# Shaping a minibinder against POP5

The target is ribonuclease P/MRP protein subunit POP5 from Phlebotominae: MVRVKYRYTLVKIVTPHGKLFRPPITDLAESLRAFCLKSYGDVGLASVQSLKIKYIDEISPIFIVRLRHGPHRFMTSIFPLLKQIDGNLIKLECLLTTSTIKRIYMFLLENTEKVLLPEQKKILPKAETS

The starting design is a 90-residue minibinder: HHYDSAAMMKLVGTIVNLGARKKVSRKSLRRSIRTLKRAVKIIAKHDKKLARRLNKQIKKLEKIAKSKRVDKKKIIKTKKRMIRIVKKAL

Predicted starting complex, target first:
């Protein structure tokens, strides 16, 4: 049996004026699937149907999505194109796509300033991020 | 290993968020400590060494939370130590 290979994508939700937007997991997953359908038709939807939102942070505007290797490209291609979720204007920034969740943890621990809201960045000394 | 777990993701996210708020809050620090403790308890089932090292830092956070004035610099210092501990275990 061939092992199923996954890809994990760390995504930042950017909003007007830097306010935190944290949609319900189901709304986020549905919005991503719906936009894949819109962008690539039934092939796109079928390819990403099994996506899983592994994590949404409570304070930082980031989430982690898991997809099978190969089909994940349908998802990553739509991130710059998706403009709203639940009627809220947003921009999705892909910070990292990797085969190992450890790589995402390392990224988060080394790059805390990249995952923070603009207001949060103002209060952190730069020496703390290095 | 079991790094694809809710506990590990919650641990890393909570560490990243330590000291990230504009105003230092005893309430938010205590919430973070509870979250860290829960995550570390689960992680201890798979990596006792990591759990022991993190618990030492959590106790420092508890001491900060009990102090007369919650010192953000001490929180950030402890955050940096926790970052090093987790990076070494990865």
């Amino acid at each position: 049996m061939v092992r199923v290979k996954y890809r994990y994508t760390l995504v930042k939700i950017v909003t007007p004026h830097g306010k935190l937007f944290r949609p319900p997991i189901t709304d986020l997953a549905e919005s991503l699937r719906a936009f894949c359908l819109k962008s690539y038709g039934d092939v796109g939807l079928a390819s990403v149907q099994s996506l899983k939102i592994k994590y949404i942070d409570e304070i930082s505007p980031i989430f982690i999505v898991r997809l099978r290797h190969g089909p994940h490209r349908f998802m990553t291609s739509i991130f710059p194109l998706l403009k709203q979720i639940d009627g809220n204007l947003i921009k999705l920034e892909c910070l990292l796509t990797t085969s190992t969740i450890k790589r995402i943890y390392m990224f988060l621990l080394e790059n805390t300033e990249k995952v923070l809201l603009p207001e949060q960045k103002k209060i952190l000394p730069k020496a703390e991020t290095s | 290993h079991h790094y694809d777990s809710a506990a590990m993701m919650k641990l890393v996210g909570t560490i990243v968020n330590l000291g990230a708020r504009k105003k230092v809050s005893r309430k938010s620090l205590r919430r973070s400590i509870r979250t860290l403790k829960r995550a570390v308890k689960i992680i201890a089932k798979h990596d006792k060494k990591l759990a022991r090292r993190l618990n030492k830092q959590i106790k420092k956070l508890e001491k900060i939370a009990k102090s007369k004035r919650v010192d953000k610099k001490k929180i950030i210092k402890t955050k940096k130590r926790m970052i090093r501990i987790v990076k070494k275990a990865l």

The site centres on a helical face of the target carrying I101, K102, Y105, M106, L108, L109, E110 and T112. Beside it lie strand residues Y8, K54 and Y55, a loop including D57 to S60, and a stretch from L116 to I123. The binder meets this surface mainly with helices 1 and 4 and their adjoining loops.

All structures and binding outcomes here are computed predictions, not measurements. Each round alters the template, the best design so far, which is kept unless a variant beats it.

## Round 1

The variant with M to I at position 9, V to W at position 12 and A to W at position 20 is predicted to lose much affinity. Binder V12 sits against target Y105, L108 and L109, whereas W12 reaches along L108 to T112, V115 and L116. I9 gives up target K54, W20 trades L116 for I59 and Q120, and the pose shifts, costing the binder's N-terminal hydrogen bonds. Two tryptophans may be too bulky, but no change is tested alone.

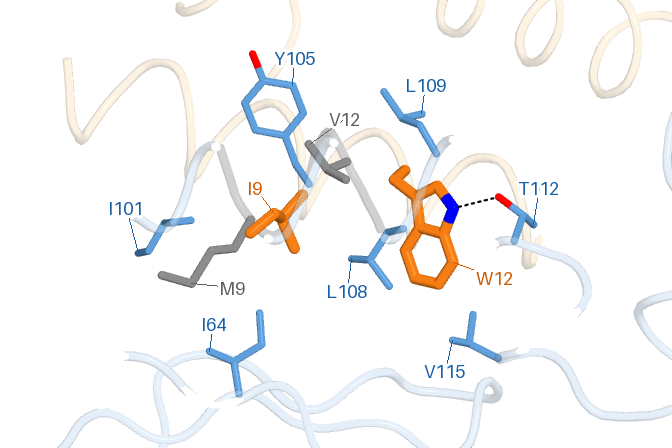
M to I at position 9 and V to W at position 12 near target Y105, L108 and T112, with old side chains gray, new ones orange and target residues blue. Throughout, dashed lines are the polar contacts of just the one model drawn; the text goes by what most predictions agree on, which may be fewer bonds.

## Round 2

Grafting M to V at position 8 onto the template loosens its predicted grip. Both side chains touch target Y105 from helix 1, but the short, branched valine probably covers less of the ring. Binder D4 also loses target Y8.

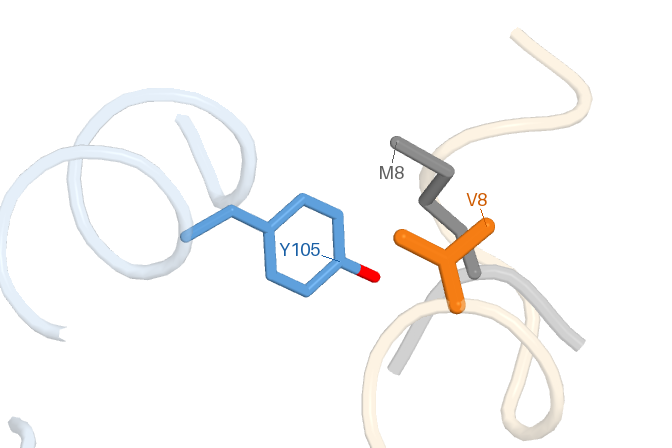
M to V at position 8, beside target Y105.

## Round 3

Y to I at position 3, A to F at position 20 and V to I at position 86: probable large impairment in modelled binding. Binder Y3 rests on target K102 and makes a backbone hydrogen bond to Y105. I3 keeps neither, and neighbouring D4 lets go of target Y8 and K54. F20 and I86 retain their partners, L116 and L109, so suspicion falls on the N-terminal loop, without proof.

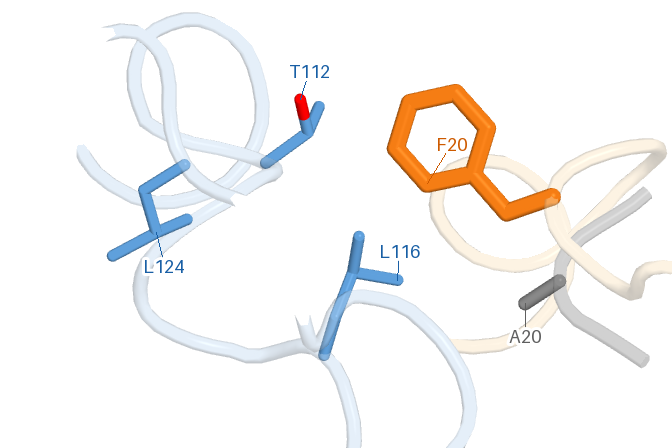
A to F at position 20, with target T112, L116 and L124.

## Round 4

With M to I at position 9, K to L at position 22 and I to L at position 83, predicted binding appears greatly diminished. Binder L22 and L83 still meet target I123 and L109, but I9 loses I101 and D4 comes loose. Isoleucine may fit less well than flexible methionine, though the blame cannot be apportioned.

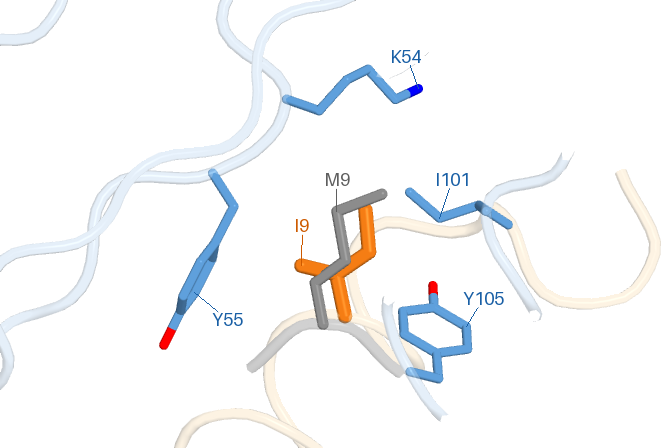
M to I at position 9, among target K54, Y55, I101 and Y105.

## Round 5

The form with M to A at position 9 is expected to grip less tightly. Binder M9 spans the target's strand and helix, touching K54, Y55, I101 and Y105, while alanine only grazes the two tyrosines. This single change suggests that the space needs a long hydrophobic side chain.

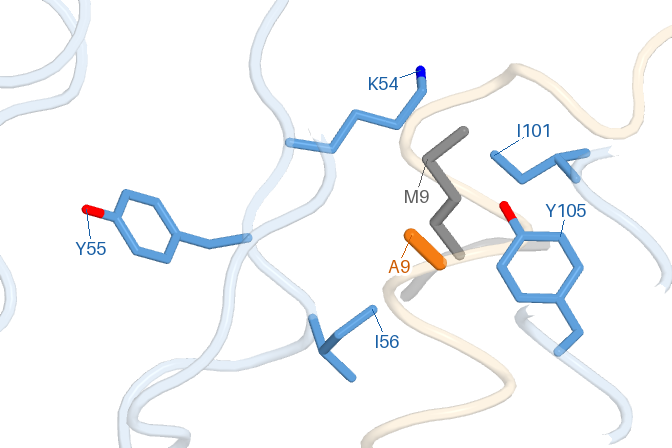
M to A at position 9, among target K54, Y55, I101 and Y105.

## Round 6

The variant with N to K at position 17 is predicted to lose affinity. Binder N17, in helix 1, hydrogen-bonds to target D57 and S60. Lysine instead forms a salt bridge with E58, while binder D4 loses its bridge to K54 and M9 slips off I101. The longer side chain may disturb how the helix sits.

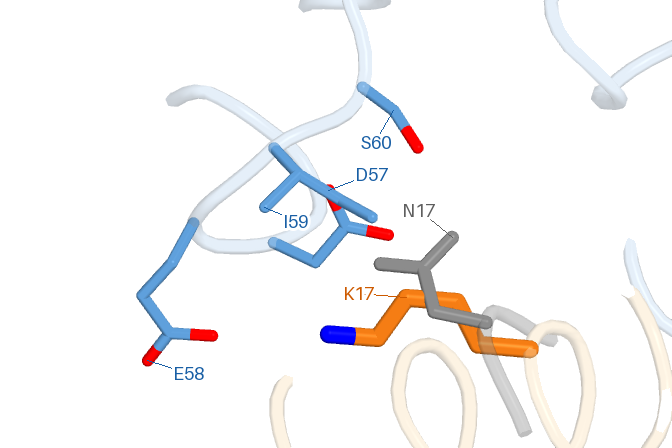
N to K at position 17, facing target D57, E58, I59 and S60.

## Round 7

Grafting Y to F at position 3, V to L at position 12 and K to R at position 87 onto the template sharply loosens its predicted grip. Binder L12 keeps valine's partners, but R87 retains only target M106, losing L109 and the salt bridge to E110. F3 and D4 both disengage. With losses at both ends of the chain, no one change can be singled out.

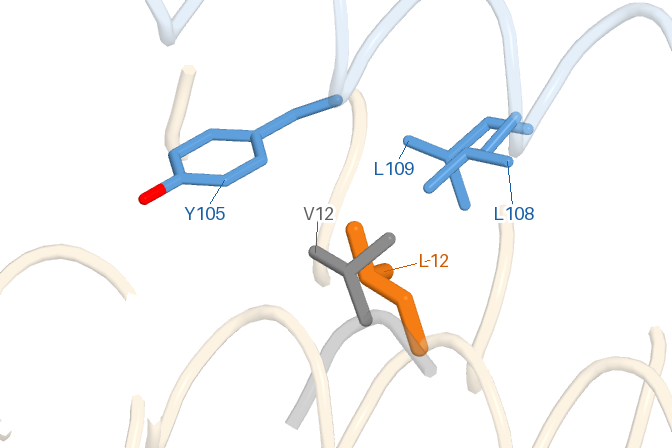
V to L at position 12, against target Y105, L108 and L109.

## Round 8

K to D at position 79: probable impairment in computed binding. This helix 4 lysine only brushes target T112, and aspartate makes no lasting contact. The binder's N-terminal hydrogen bonds vanish too, but the local contacts do not explain the result.

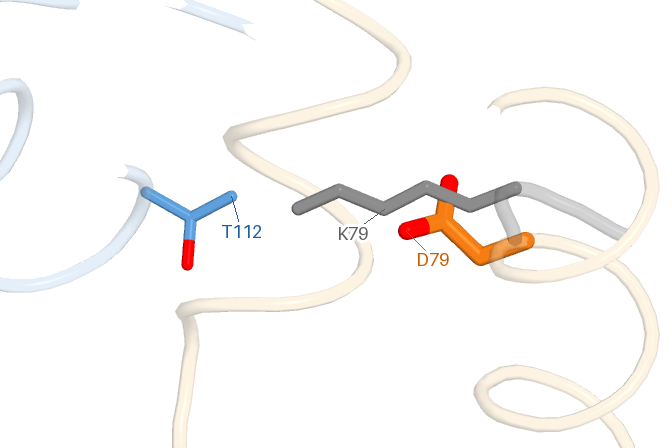
K to D at position 79, near target T112.

## Round 9

In the presence of Y to R at position 3, V to A at position 12 and K to R at position 22, modelled binding appears much diminished. Neither arginine finds a steady partner, binder A12 falls short of target L108, and D4 detaches. All three changes give up packing, so each could contribute.

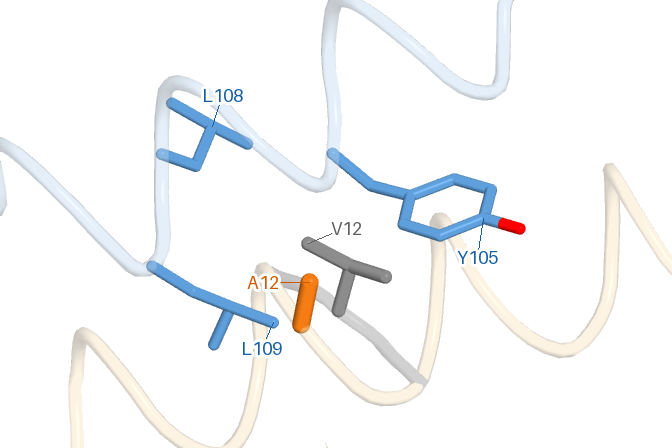
V to A at position 12, with target Y105, L108 and L109.

## Round 10

The form with D to Y at position 4, R to Y at position 21 and L to F at position 90 is predicted to grip less tightly. Binder Y21 stays on target I59, and F90 adds packing against K102. Y4, however, replaces neither the aspartate's hydrogen bond to target Y8 nor its salt bridge to K54, a loss that plausibly outweighs the gain.

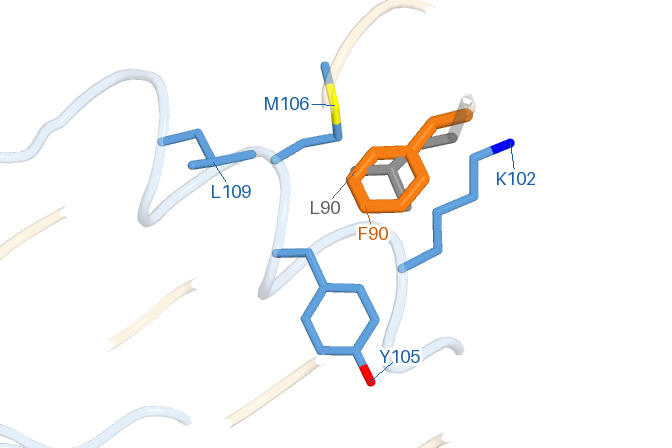
L to F at position 90, beside target K102, Y105 and M106.

## Round 11

The variant with Y to H at position 3 is expected to lose affinity. Histidine holds neither target K102 nor Y105, and binder D4 loses its partners as well. A smaller, more polar ring seems less able to pin down this loop.

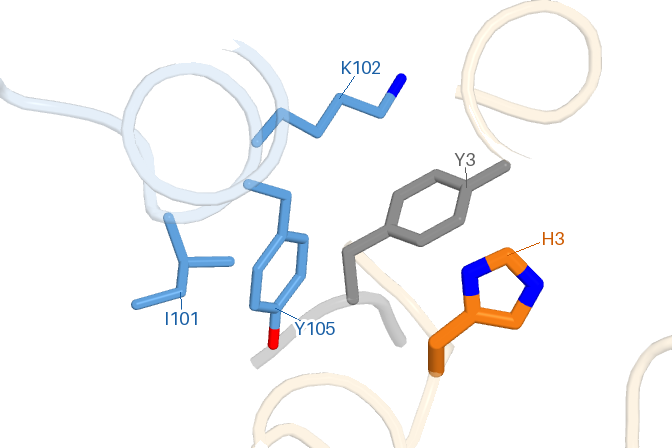
Y to H at position 3, near target I101, K102 and Y105.

## Round 12

Grafting I to L at position 76 onto the template leaves its predicted grip about the same. Neither side chain at this helix 4 position steadily touches the target, so a conservative swap has little to alter. The template stays.

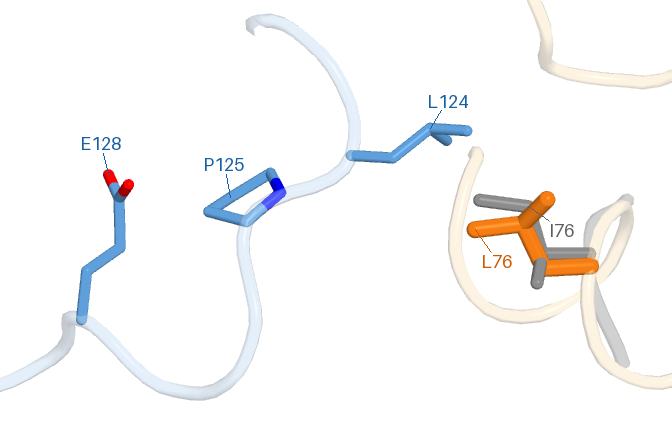
I to L at position 76, with target L124, P125 and E128.

## Round 13

Y to S at position 3, D to T at position 4 and K to E at position 80: probable impairment in predicted binding. Binder S3 and T4 both leave the target, and position 80 has no steady contact either way. Binder S5 picks up a backbone hydrogen bond to target Y105, apparently too little to replace the ring and the charge.

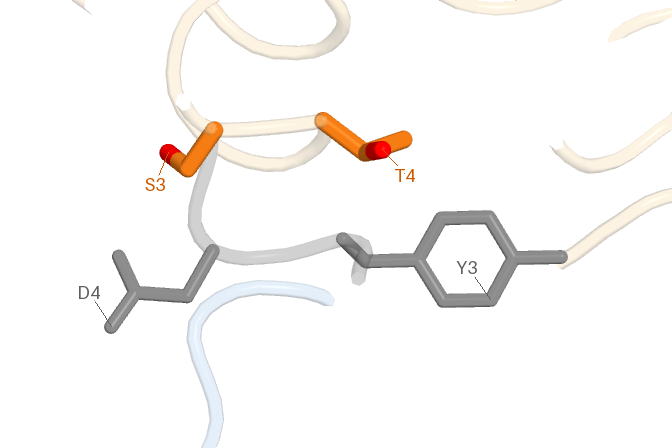
D to T at position 4 and Y to S at position 3, with the old binder laid onto the new pose and no target residue close enough to draw.

## Round 14

In the presence of Y to F at position 3, N to T at position 17 and A to T at position 20, predicted binding appears enhanced. Binder F3 keeps target K102 and the backbone hydrogen bond, and now packs against Y105 too. T17 gives up the hydrogen bonds to D57 and S60 but stays on I59, while T20 adds Q120 to L116. Extra packing may be responsible, but the credit belongs to the set, especially as F3 disengages in round 7. All three changes enter the template.

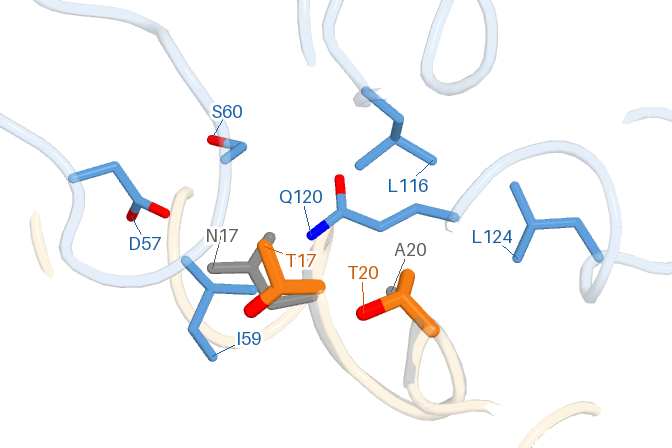
N to T at position 17 and A to T at position 20, with target D57, I59, S60, L116 and Q120.

## Round 15

The form with M to W at position 8 is predicted to grip more tightly than the new template. Its partner remains target Y105, and the gain comes although binder K10 loses its salt bridge to E58. Given valine's poorer showing, broad coverage of the tyrosine ring looks like the useful property. W8 is carried forward.

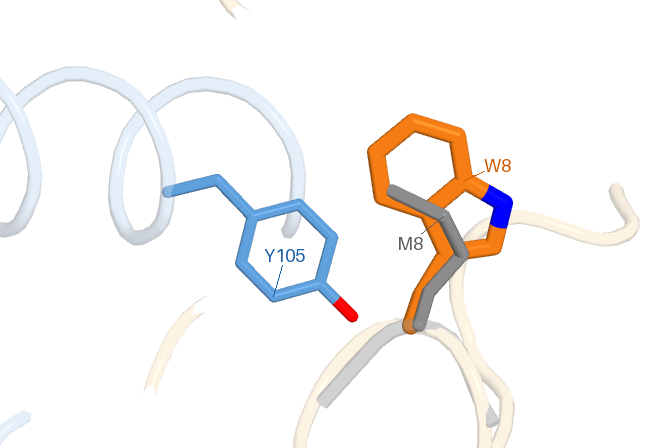
M to W at position 8, beside target Y105.

## Round 16

The variant with L to G at position 18, K to V at position 23 and L to I at position 90 is predicted to lose much affinity. In the template, binder L90 rests on target Y105 and M106, with a backbone hydrogen bond to K102, while loop residues L18 and K23 have no steady partners. The variant cannot be placed reliably on the target, so contacts offer no explanation.

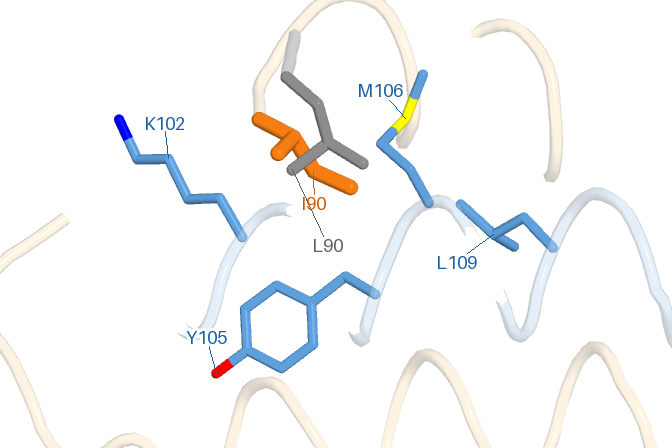
L to I at position 90, with target K102, Y105, M106 and L109.

## What POP5 wants from a binder

The best design comes from round 15 and differs from the start by F3, W8, T17 and T20: HHFDSAAWMKLVGTIVTLGTRKKVSRKSLRRSIRTLKRAVKIIAKHDKKLARRLNKQIKKLEKIAKSKRVDKKKIIKTKKRMIRIVKKAL

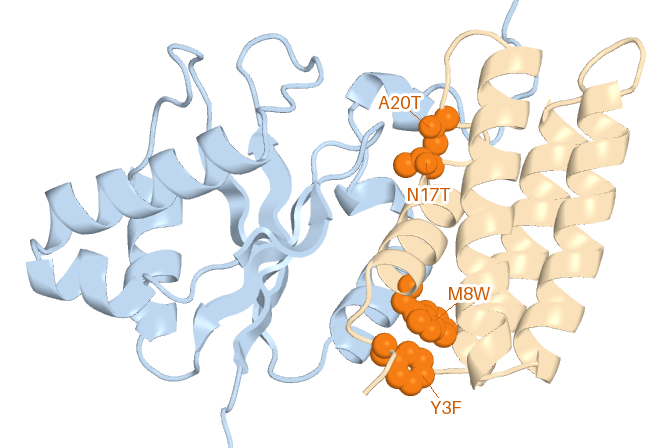
The final complex, with the target pale blue, the binder pale orange and side chains that differ from the start as orange spheres.

This design has a confidently modelled interface and is predicted to bind better than the start. The predictions favor surrounding target Y105 with hydrophobic binder side chains: a six-membered aromatic ring at position 3, a broad ring at 8, a long, flexible methionine at 9, and the original V12 and L90. Binder V16, I83 and V86 extend that cover over target L109.

At the edges, they favor keeping binder D4, paired with target Y8, K54 and R66, and binder K87, paired with E110. D4 loses contacts in most of the poorer variants, even when the changes lie far away. Compact threonines at 17 and 20 suit target I59, S60, L116 and Q120, although they are tested only together with F3.

The predictions argue against shrinking positions 8 or 9, and against histidine at 3, lysine at 17 or aspartate at 79. Replacing V12 or putting large aromatics at 20 also looks unpromising, though that evidence comes only from combined changes.